Designing an antibody Fv against the clostridial competence protein ComFB

Target sequence: MYAIYYFIVLNIIYAGDCKMEKTKKEYVLVNIAEELVRKKARELMADYDICKCEKCFLDVCAIVLNQSDAMYYTTEKGKLLQLLEATDYQFKTDLVVMILQAMKSVKENPKH

Starting Fv: VH: EVKLVESEGGLVQPGSSMKFSCTASGFTFSEKDMAWVRQVPGKGLEWVANINKDGSKTDYLDSLKSRFIISRDNAKNILYLQMSSLKSEDTATYYCARQSVTGVFNYWGQGTTLTVSS VL: DIVMTQSQKFMSTSVGDRVSVTCKASQNVNYQLAWYQQKPGQSPKALIYSIEFRLSGVPDRFTGSGSGTDFTLTINNVQSEDLAYFCQQSHKGRSTFGGGTKLEIK

This is the structural model for those sequences.
Amino acid sequence: MYAIYYFIVLNIIYAGDCKMEKTKKEYVLVNIAEELVRKKARELMADYDICKCEKCFLDVCAIVLNQSDAMYYTTEKGKLLQLLEATDYQFKTDLVVMILQAMKSVKENPKH
Amino acid sequence: EVKLVESEGGLVQPGSSMKFSCTASGFTFSEKDMAWVRQVPGKGLEWVANINKDGSKTDYLDSLKSRFIISRDNAKNILYLQMSSLKSEDTATYYCARQSVTGVFNYWGQGTTLTVSS
Amino acid sequence: DIVMTQSQKFMSTSVGDRVSVTCKASQNVNYQLAWYQQKPGQSPKALIYSIEFRLSGVPDRFTGSGSGTDFTLTINNVQSEDLAYFCQQSHKGRSTFGGGTKLEIK
């Protein structure tokens, strides 16, 4: 009983030490639709007569993302911008149109 | 407060080279796509070239691709247009413009005139 | 490249009138259509982007409409100045402009 307890505690300590050895590549899971919508909505709202508070920004994003297909990808952490740039032209253009329409809706009925 | 100021134009002979600069202020230059648009007497507006925010992508009017080079210096907030082998057809007012993600040129410089004449 | 045609080069009108400036694209421009106003000796000024959206500070007497290849800038309550109006498409970043329509005010 006593020796088994010490053995269990030591194995827990060694398992903790193994987790400290972070390694090589760091991968992320991203929804590129969300990343593009967030980025483009900031840019479009800046030039539009609309409330620019965080709530109105998030409402624009939510309206668009609830209407768009999710596009989940895994990528290396430093390569997200390359992934966004490589995304299909028509998909990016369709998102811009959806963002513009959501901006009209939020402008007419803000919930802040 | 967005401001785009093109360098001085000029009168040059055919075959000459010239470089325009455009100094930008009032916005984060490194976050915006830029373009050159020219206005040719009697022919109206013509897109010349564009460059994305970090300078990694450029595109040109096909007839100008071999002679014109767009570039940018994001540290100095300057857009450039290098023009070589100039022809009389290149006579125009050249505008520096900022381009929105919607494709509209929402800010324009005052324009600078190039005259190519013998 | 996409050809933008403004078939009317000149339009006569009077202060207070409603006029429609038209623009036709040779192929679908995928919502990427803008309108500009230009006074003589000045840079173009953007009015409308994405067919129907007014830029900040543009009066609501300017209205954009259309779809596919046929587009209209409607100007209500025309002012007392001769101005030129241009359409622009930017599909795939390769912008082209219409030849322009000049309003002549009587």

The site on ComFB is largely helical. It combines hydrophobic residues (Leu44, Tyr48, Val96, Val97, Leu100) with acidic ones (Glu43, Asp47, Asp49) and several lysines. All structures and outcomes here are computational predictions, untested by experiment.

Binder residues are marked HC (heavy chain) or LC (light chain), and unmarked residues belong to the target. Numbering is sequential along each chain. Each mutant is compared with the parent sequence, the best design so far.

Problem: What is the effect of changing HC threonine 102 to tyrosine, HC asparagine 106 to threonine and HC tyrosine 107 to arginine?

Solution: The predicted effect is negative. In the parent's CDR-H3, HC Thr102 grazes Leu44, Val96 and Leu100, HC Asn106 grazes Asp47, and HC Tyr107 has no stable contact. The mutant cannot be placed reliably, leaving the cause unclear.

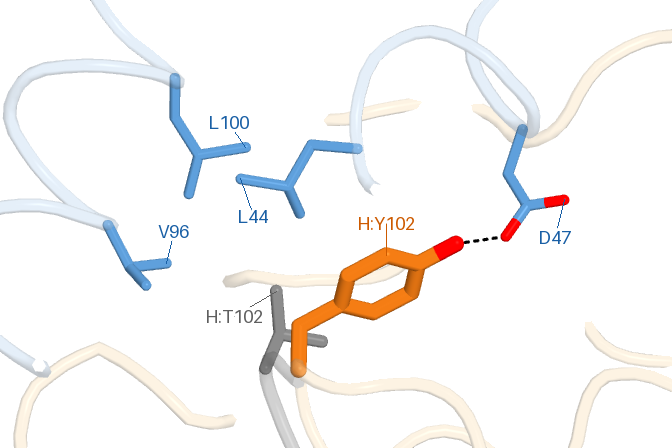
HC threonine 102 (gray) to tyrosine (orange), with target Leu44, Asp47, Val96 and Leu100 in blue. Here and below, any dashes link polar atoms that lie close in one sampled model; some don't hold up in repeat predictions, and the text doesn't count them.

Problem: What follows from LC tyrosine 31 to isoleucine, LC serine 90 to lysine and LC glycine 93 to alanine?

Solution: This mutant ranks far lower. Its binding geometry is uncertain. LC Tyr31 originally rests on Val97, while the two small CDR-L3 residues skim Tyr89, so lost aromatic packing or crowding could contribute.

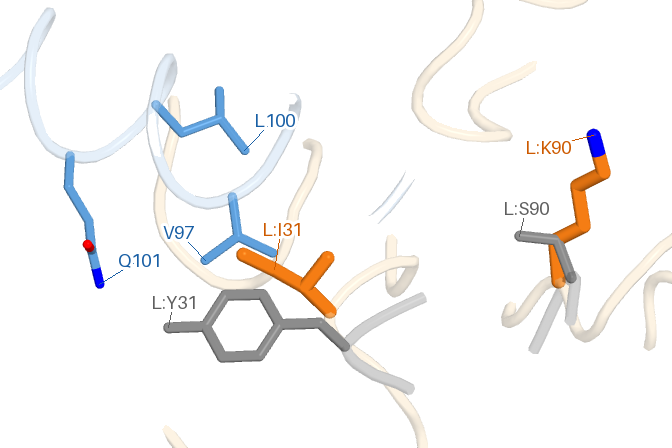
LC tyrosine 31 to isoleucine and LC serine 90 to lysine, with Val97, Leu100 and Gln101.

Problem: How do LC asparagine 30 to glycine, LC serine 50 to aspartate and LC phenylalanine 53 to histidine fare?

Solution: They are predicted to be very harmful. In the parent, LC Asn30 hydrogen-bonds to Gln90, LC Ser50 brushes Leu100, and LC Phe53 covers Leu100 and Lys104. No dependable complex emerges, but charge beside Leu100 is plausibly costly.

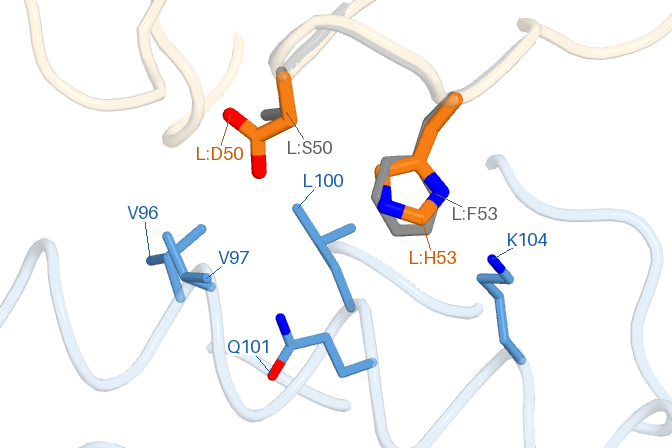
LC phenylalanine 53 to histidine and LC serine 50 to aspartate, overlaid on the parent pose with Leu100 and Lys104.

Problem: What about HC valine 101 to tyrosine, HC threonine 102 to valine and LC tyrosine 49 to histidine?

Solution: The mutant ranks lower. The parent's HC Val101 lies against Glu43 and Leu44, and framework residue LC Tyr49 lightly meets Tyr48 and Leu100. Without a trustworthy mutant structure, contacts cannot explain the drop.

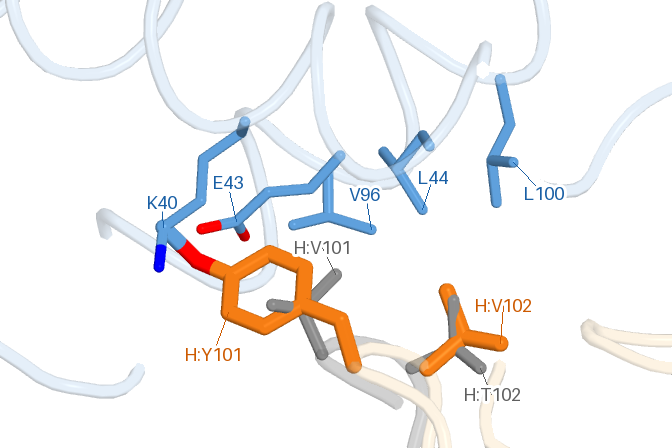
HC valine 101 to tyrosine and HC threonine 102 to valine, with Glu43, Leu44 and Val96.

Problem: What happens with HC lysine 53 to arginine and LC tyrosine 49 to arginine?

Solution: The predicted effect is strongly negative. HC Arg53 preserves a positive charge that sits near Lys39 in the parent, and LC Arg49 adds one where Tyr48 and Leu100 may disfavor it. The mutant's placement is unresolved.

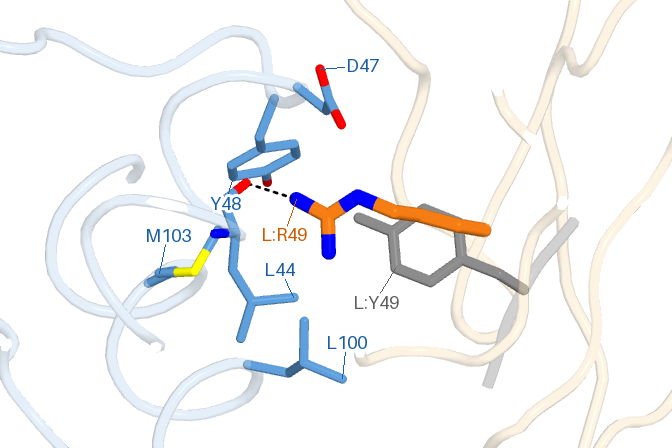
LC tyrosine 49 to arginine, with Asp47, Tyr48 and Leu100.

Problem: How does a mutant with LC asparagine 30 to threonine and LC glutamate 52 to glutamine compare?

Solution: It ranks lower. LC residue 30 trades its Gln90 hydrogen bond for packing against Thr93, and neutral LC Gln52 loses the salt bridge to Lys104. These losses apparently outweigh gains elsewhere, including a hydrogen bond from HC Ser100 to Asp47.

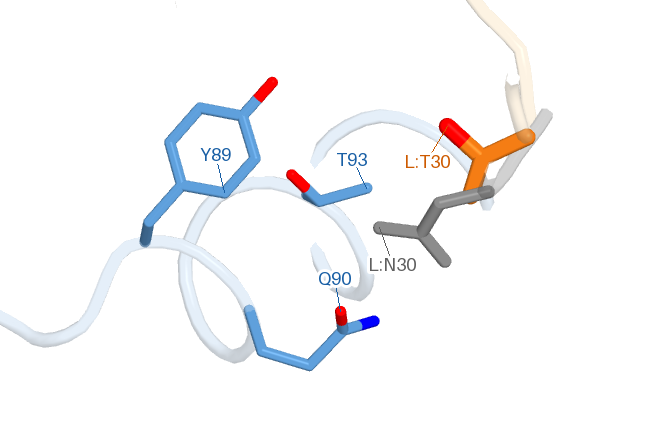
LC asparagine 30 to threonine, with Tyr89, Gln90 and Thr93.

Problem: What results from HC threonine 102 to leucine and LC tyrosine 31 to valine?

Solution: The pair is predicted to be harmful. HC Leu102 firms up the contact with Val96, and LC Val31 still meets Val97. However, HC Lys57 loses its salt bridge to Glu85, which may cost more than new hydrogen bonds from LC Ser56 repay.

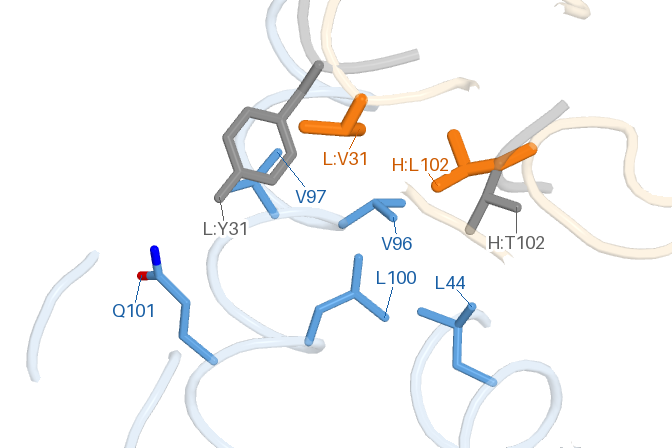
HC threonine 102 to leucine and LC tyrosine 31 to valine, with Val96 and Val97.

Problem: Where do LC asparagine 30 to leucine and LC lysine 92 to aspartate leave the design?

Solution: It ranks much lower. Leucine cannot reproduce the side-chain hydrogen bond to Gln90, and aspartate shortens and reverses the charge of a residue that leans on Tyr89. Either might matter, though the modelled complex is unreliable.

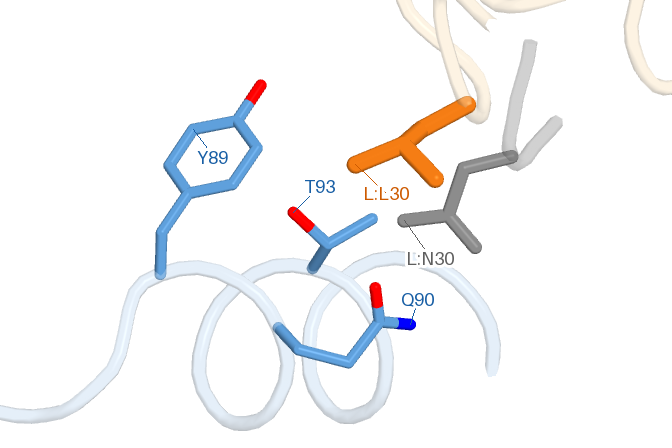
LC asparagine 30 to leucine, with Tyr89, Gln90 and Thr93.

Problem: What is the effect of HC valine 101 to methionine and LC serine 56 to glutamine?

Solution: The predicted effect is positive, and this becomes the parent sequence. Longer, flexible HC Met101 keeps Glu43 and Leu44 while reaching Lys40 and Val96. LC Gln56 only skims the region around Asp47, and HC Lys32 gains a salt bridge to Glu43. Broader packing may help, but neither replacement is tested alone.

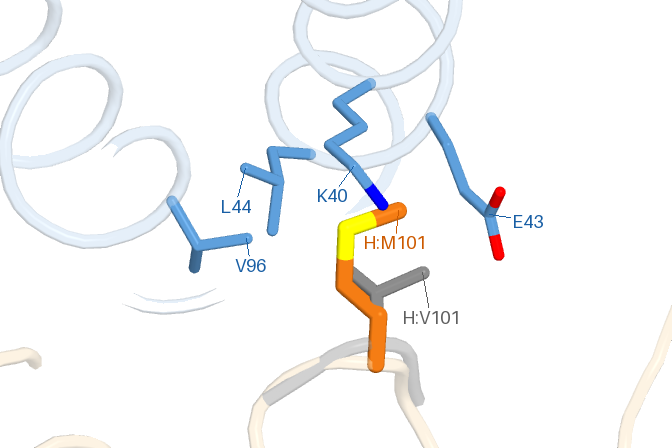
HC valine 101 to methionine, with Lys40, Glu43, Leu44 and Val96.

Problem: How do HC arginine 98 to isoleucine, LC glutamate 52 to tyrosine and LC histidine 91 to glutamate fare?

Solution: Together they rank lower. LC Glu91 gains a hydrogen bond and packing with Tyr89, but the salt bridges to Lys104 and Glu43 disappear. HC residue 98 also leaves Asp47, and HC Met101 leaves Val96. Tyr89 seems poor compensation.

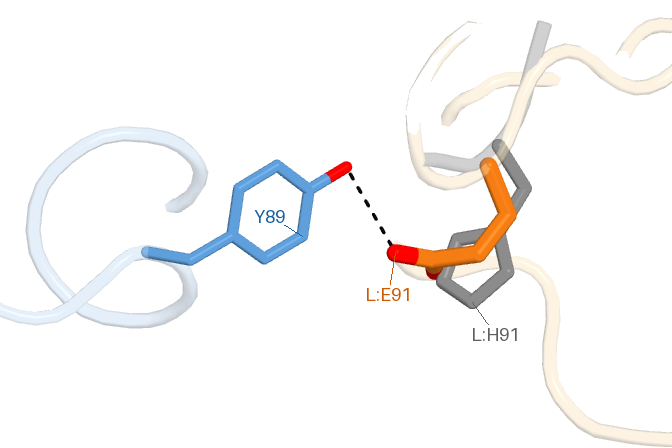
LC histidine 91 to glutamate, with Tyr89.

Problem: What follows from LC phenylalanine 53 to tyrosine and LC lysine 92 to glycine?

Solution: The predicted effect is negative. LC Tyr53 retains the ring contacts with Tyr48, Leu100 and Lys104 and adds a hydrogen bond to the Leu100 backbone. LC Gly92 gives up packing and a backbone hydrogen bond with Tyr89, the likelier source of the decline.

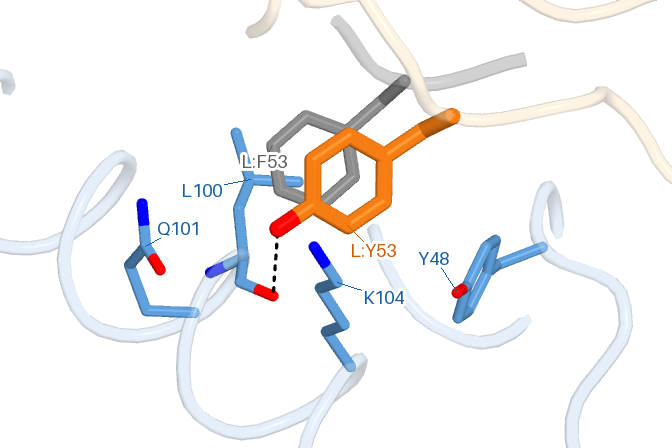
LC phenylalanine 53 to tyrosine, with Tyr48, Leu100 and Lys104.

Problem: What about HC lysine 32 to histidine, LC tyrosine 49 to phenylalanine and LC phenylalanine 53 to tyrosine?

Solution: The set is predicted to be helpful, and all three enter the parent sequence. LC Phe49, lacking the hydroxyl, settles against Asp47 and Tyr48, while LC Tyr53 again bonds to the Leu100 backbone. LC Ser50 now meets Leu100, LC Tyr31 reaches Val96, and LC Arg54 pairs backbones with Asp49. This closer fit appears to outweigh the Glu43 salt bridge lost with HC Lys32.

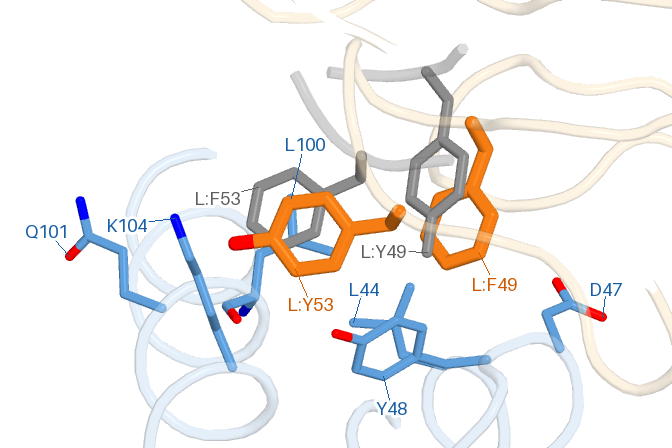
LC phenylalanine 53 to tyrosine and LC tyrosine 49 to phenylalanine, with Asp47, Tyr48 and Leu100.

Problem: What happens with HC serine 100 to tyrosine and LC tyrosine 53 to methionine?

Solution: The mutant ranks far lower. HC Tyr100 exchanges a hydrogen bond to Asp47 for packing and a bond to the Leu44 backbone. LC Met53 keeps its neighbors but cannot supply the hydroxyl bond to Leu100. Despite gains elsewhere, LC Phe49, LC Ser50 and LC Arg54 all lose contacts, suggesting that CDR-L2 sits less well.

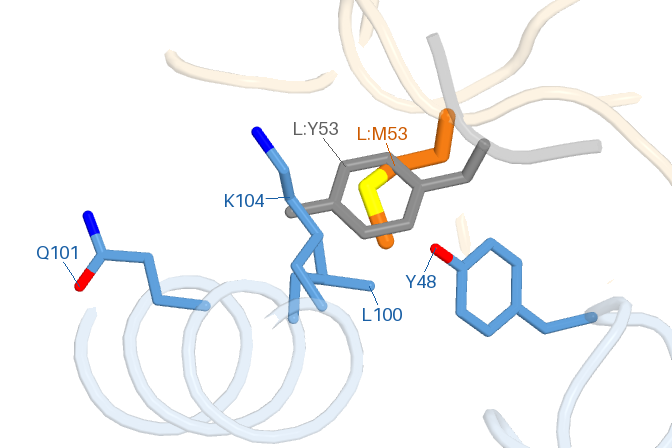
LC tyrosine 53 to methionine, with Tyr48, Leu100 and Lys104.

Problem: What results from HC valine 104 to alanine and LC asparagine 30 to lysine?

Solution: This mutant ranks higher and becomes the parent sequence. Neither position holds a stable target contact before or after. Asp47, however, gains a salt bridge from HC Arg98 and a hydrogen bond from HC Tyr107, so the benefit may be indirect, perhaps through a shift in CDR-H3.

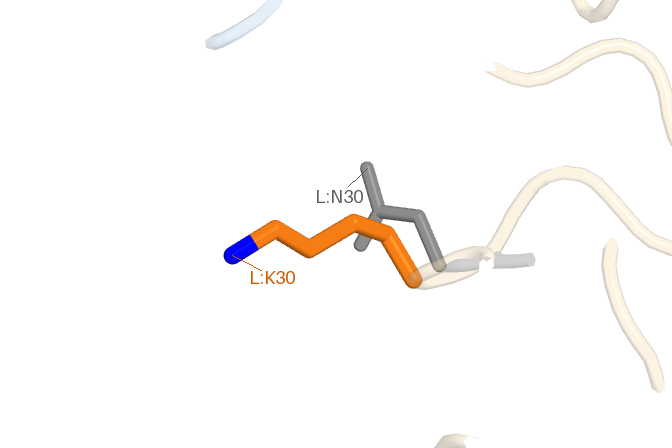
LC asparagine 30 to lysine, with no target residue close enough to draw.

Problem: How does a mutant with HC arginine 98 to glycine and LC phenylalanine 49 to tyrosine compare?

Solution: The predicted effect is strongly negative. Glycine removes the salt bridge to Asp47, and tyrosine returns a hydroxyl to a ring nestled against Asp47, Tyr48 and Leu100. Earlier parents accommodate LC Tyr49, which casts suspicion on the glycine, but no reliable structure settles it.

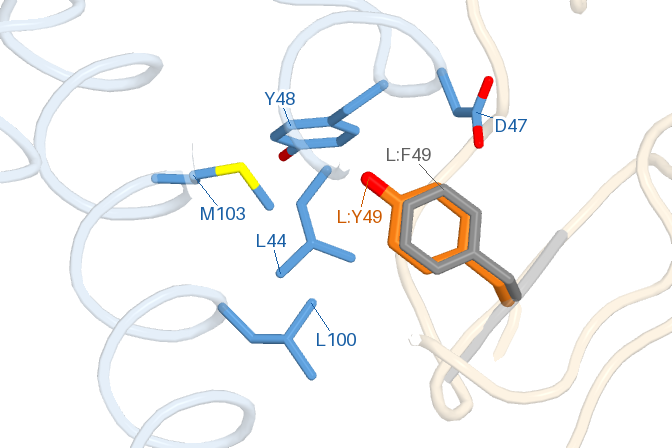
LC phenylalanine 49 to tyrosine, overlaid on the parent pose with Asp47, Tyr48 and Leu100.

Problem: Where do LC arginine 54 to asparagine and LC glutamine 56 to proline leave the design?

Solution: They are predicted to be very harmful. In the parent, LC Arg54 holds Asp49 through a salt bridge and a backbone hydrogen bond, while LC Gln56 bonds to Lys52 and the Asp47 backbone. Asparagine lacks the charge and proline lacks a backbone NH, so both could disrupt this pairing, although the mutant's geometry is uncertain.

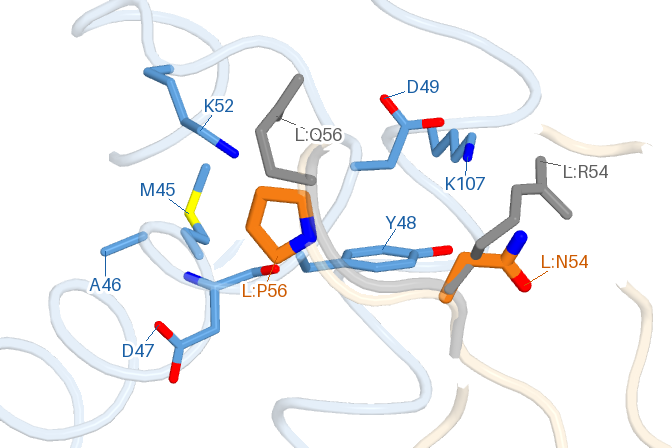
LC glutamine 56 to proline and LC arginine 54 to asparagine, overlaid on the parent pose with Asp47, Asp49 and Lys52.

Problem: What is the effect of HC methionine 101 to valine and LC glutamine 56 to serine?

Solution: These reversions are predicted to be harmless, ranking about the same, and the parent sequence stays. HC Val101 loses Lys40 but keeps Glu43, Leu44 and Val96, adding a backbone hydrogen bond to Glu43. LC Ser56 preserves the bonds to Asp47 and Lys52. The longer pair seems dispensable in this background.

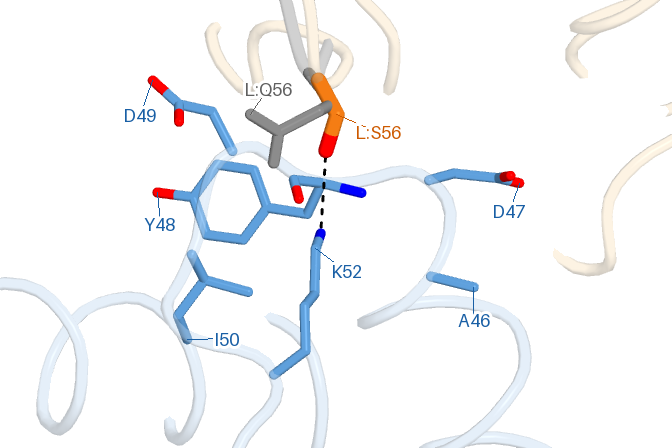
LC glutamine 56 to serine, with Asp47, Tyr48 and Lys52.

The best design overall is: VH: EVKLVESEGGLVQPGSSMKFSCTASGFTFSEHDMAWVRQVPGKGLEWVANINKDGSKTDYLDSLKSRFIISRDNAKNILYLQMSSLKSEDTATYYCARQSMTGAFNYWGQGTTLTVSS VL: DIVMTQSQKFMSTSVGDRVSVTCKASQNVKYQLAWYQQKPGQSPKALIFSIEYRLQGVPDRFTGSGSGTDFTLTINNVQSEDLAYFCQQSHKGRSTFGGGTKLEIK

It carries HC His32, HC Met101, HC Ala104, LC Lys30, LC Phe49, LC Tyr53 and LC Gln56. It ranks far higher than the start, with a confidently predicted interface.

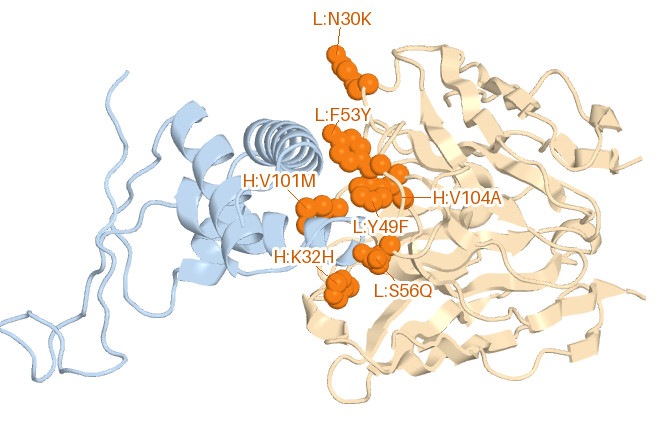
The final complex, with ComFB pale blue, the binder pale orange and replaced side chains as orange spheres.

The predictions favor an interface carried by CDR-H3 and the region around CDR-L2. Asp47 takes a positive charge from HC Arg98 and hydrogen bonds from HC Asn106 and HC Tyr107. Tyr48 and Leu100 suit aromatic rings, with phenylalanine at LC 49 and a hydrogen-bonding tyrosine at LC 53. Leu44 and Val96 accept either methionine or valine at HC 101. Opposite charges pair LC Glu52 with Lys104 and LC Arg54 with Asp49, while glutamine or serine at LC 56 bonds to Asp47 and Lys52.

The warnings are less certain, because every mutant combines replacements. The predictions argue against removing those salt bridges, placing charge at LC 49 or LC 50, losing the ring at LC 31 or LC 53, putting tyrosine at HC 100 to 102, or introducing proline at LC 56.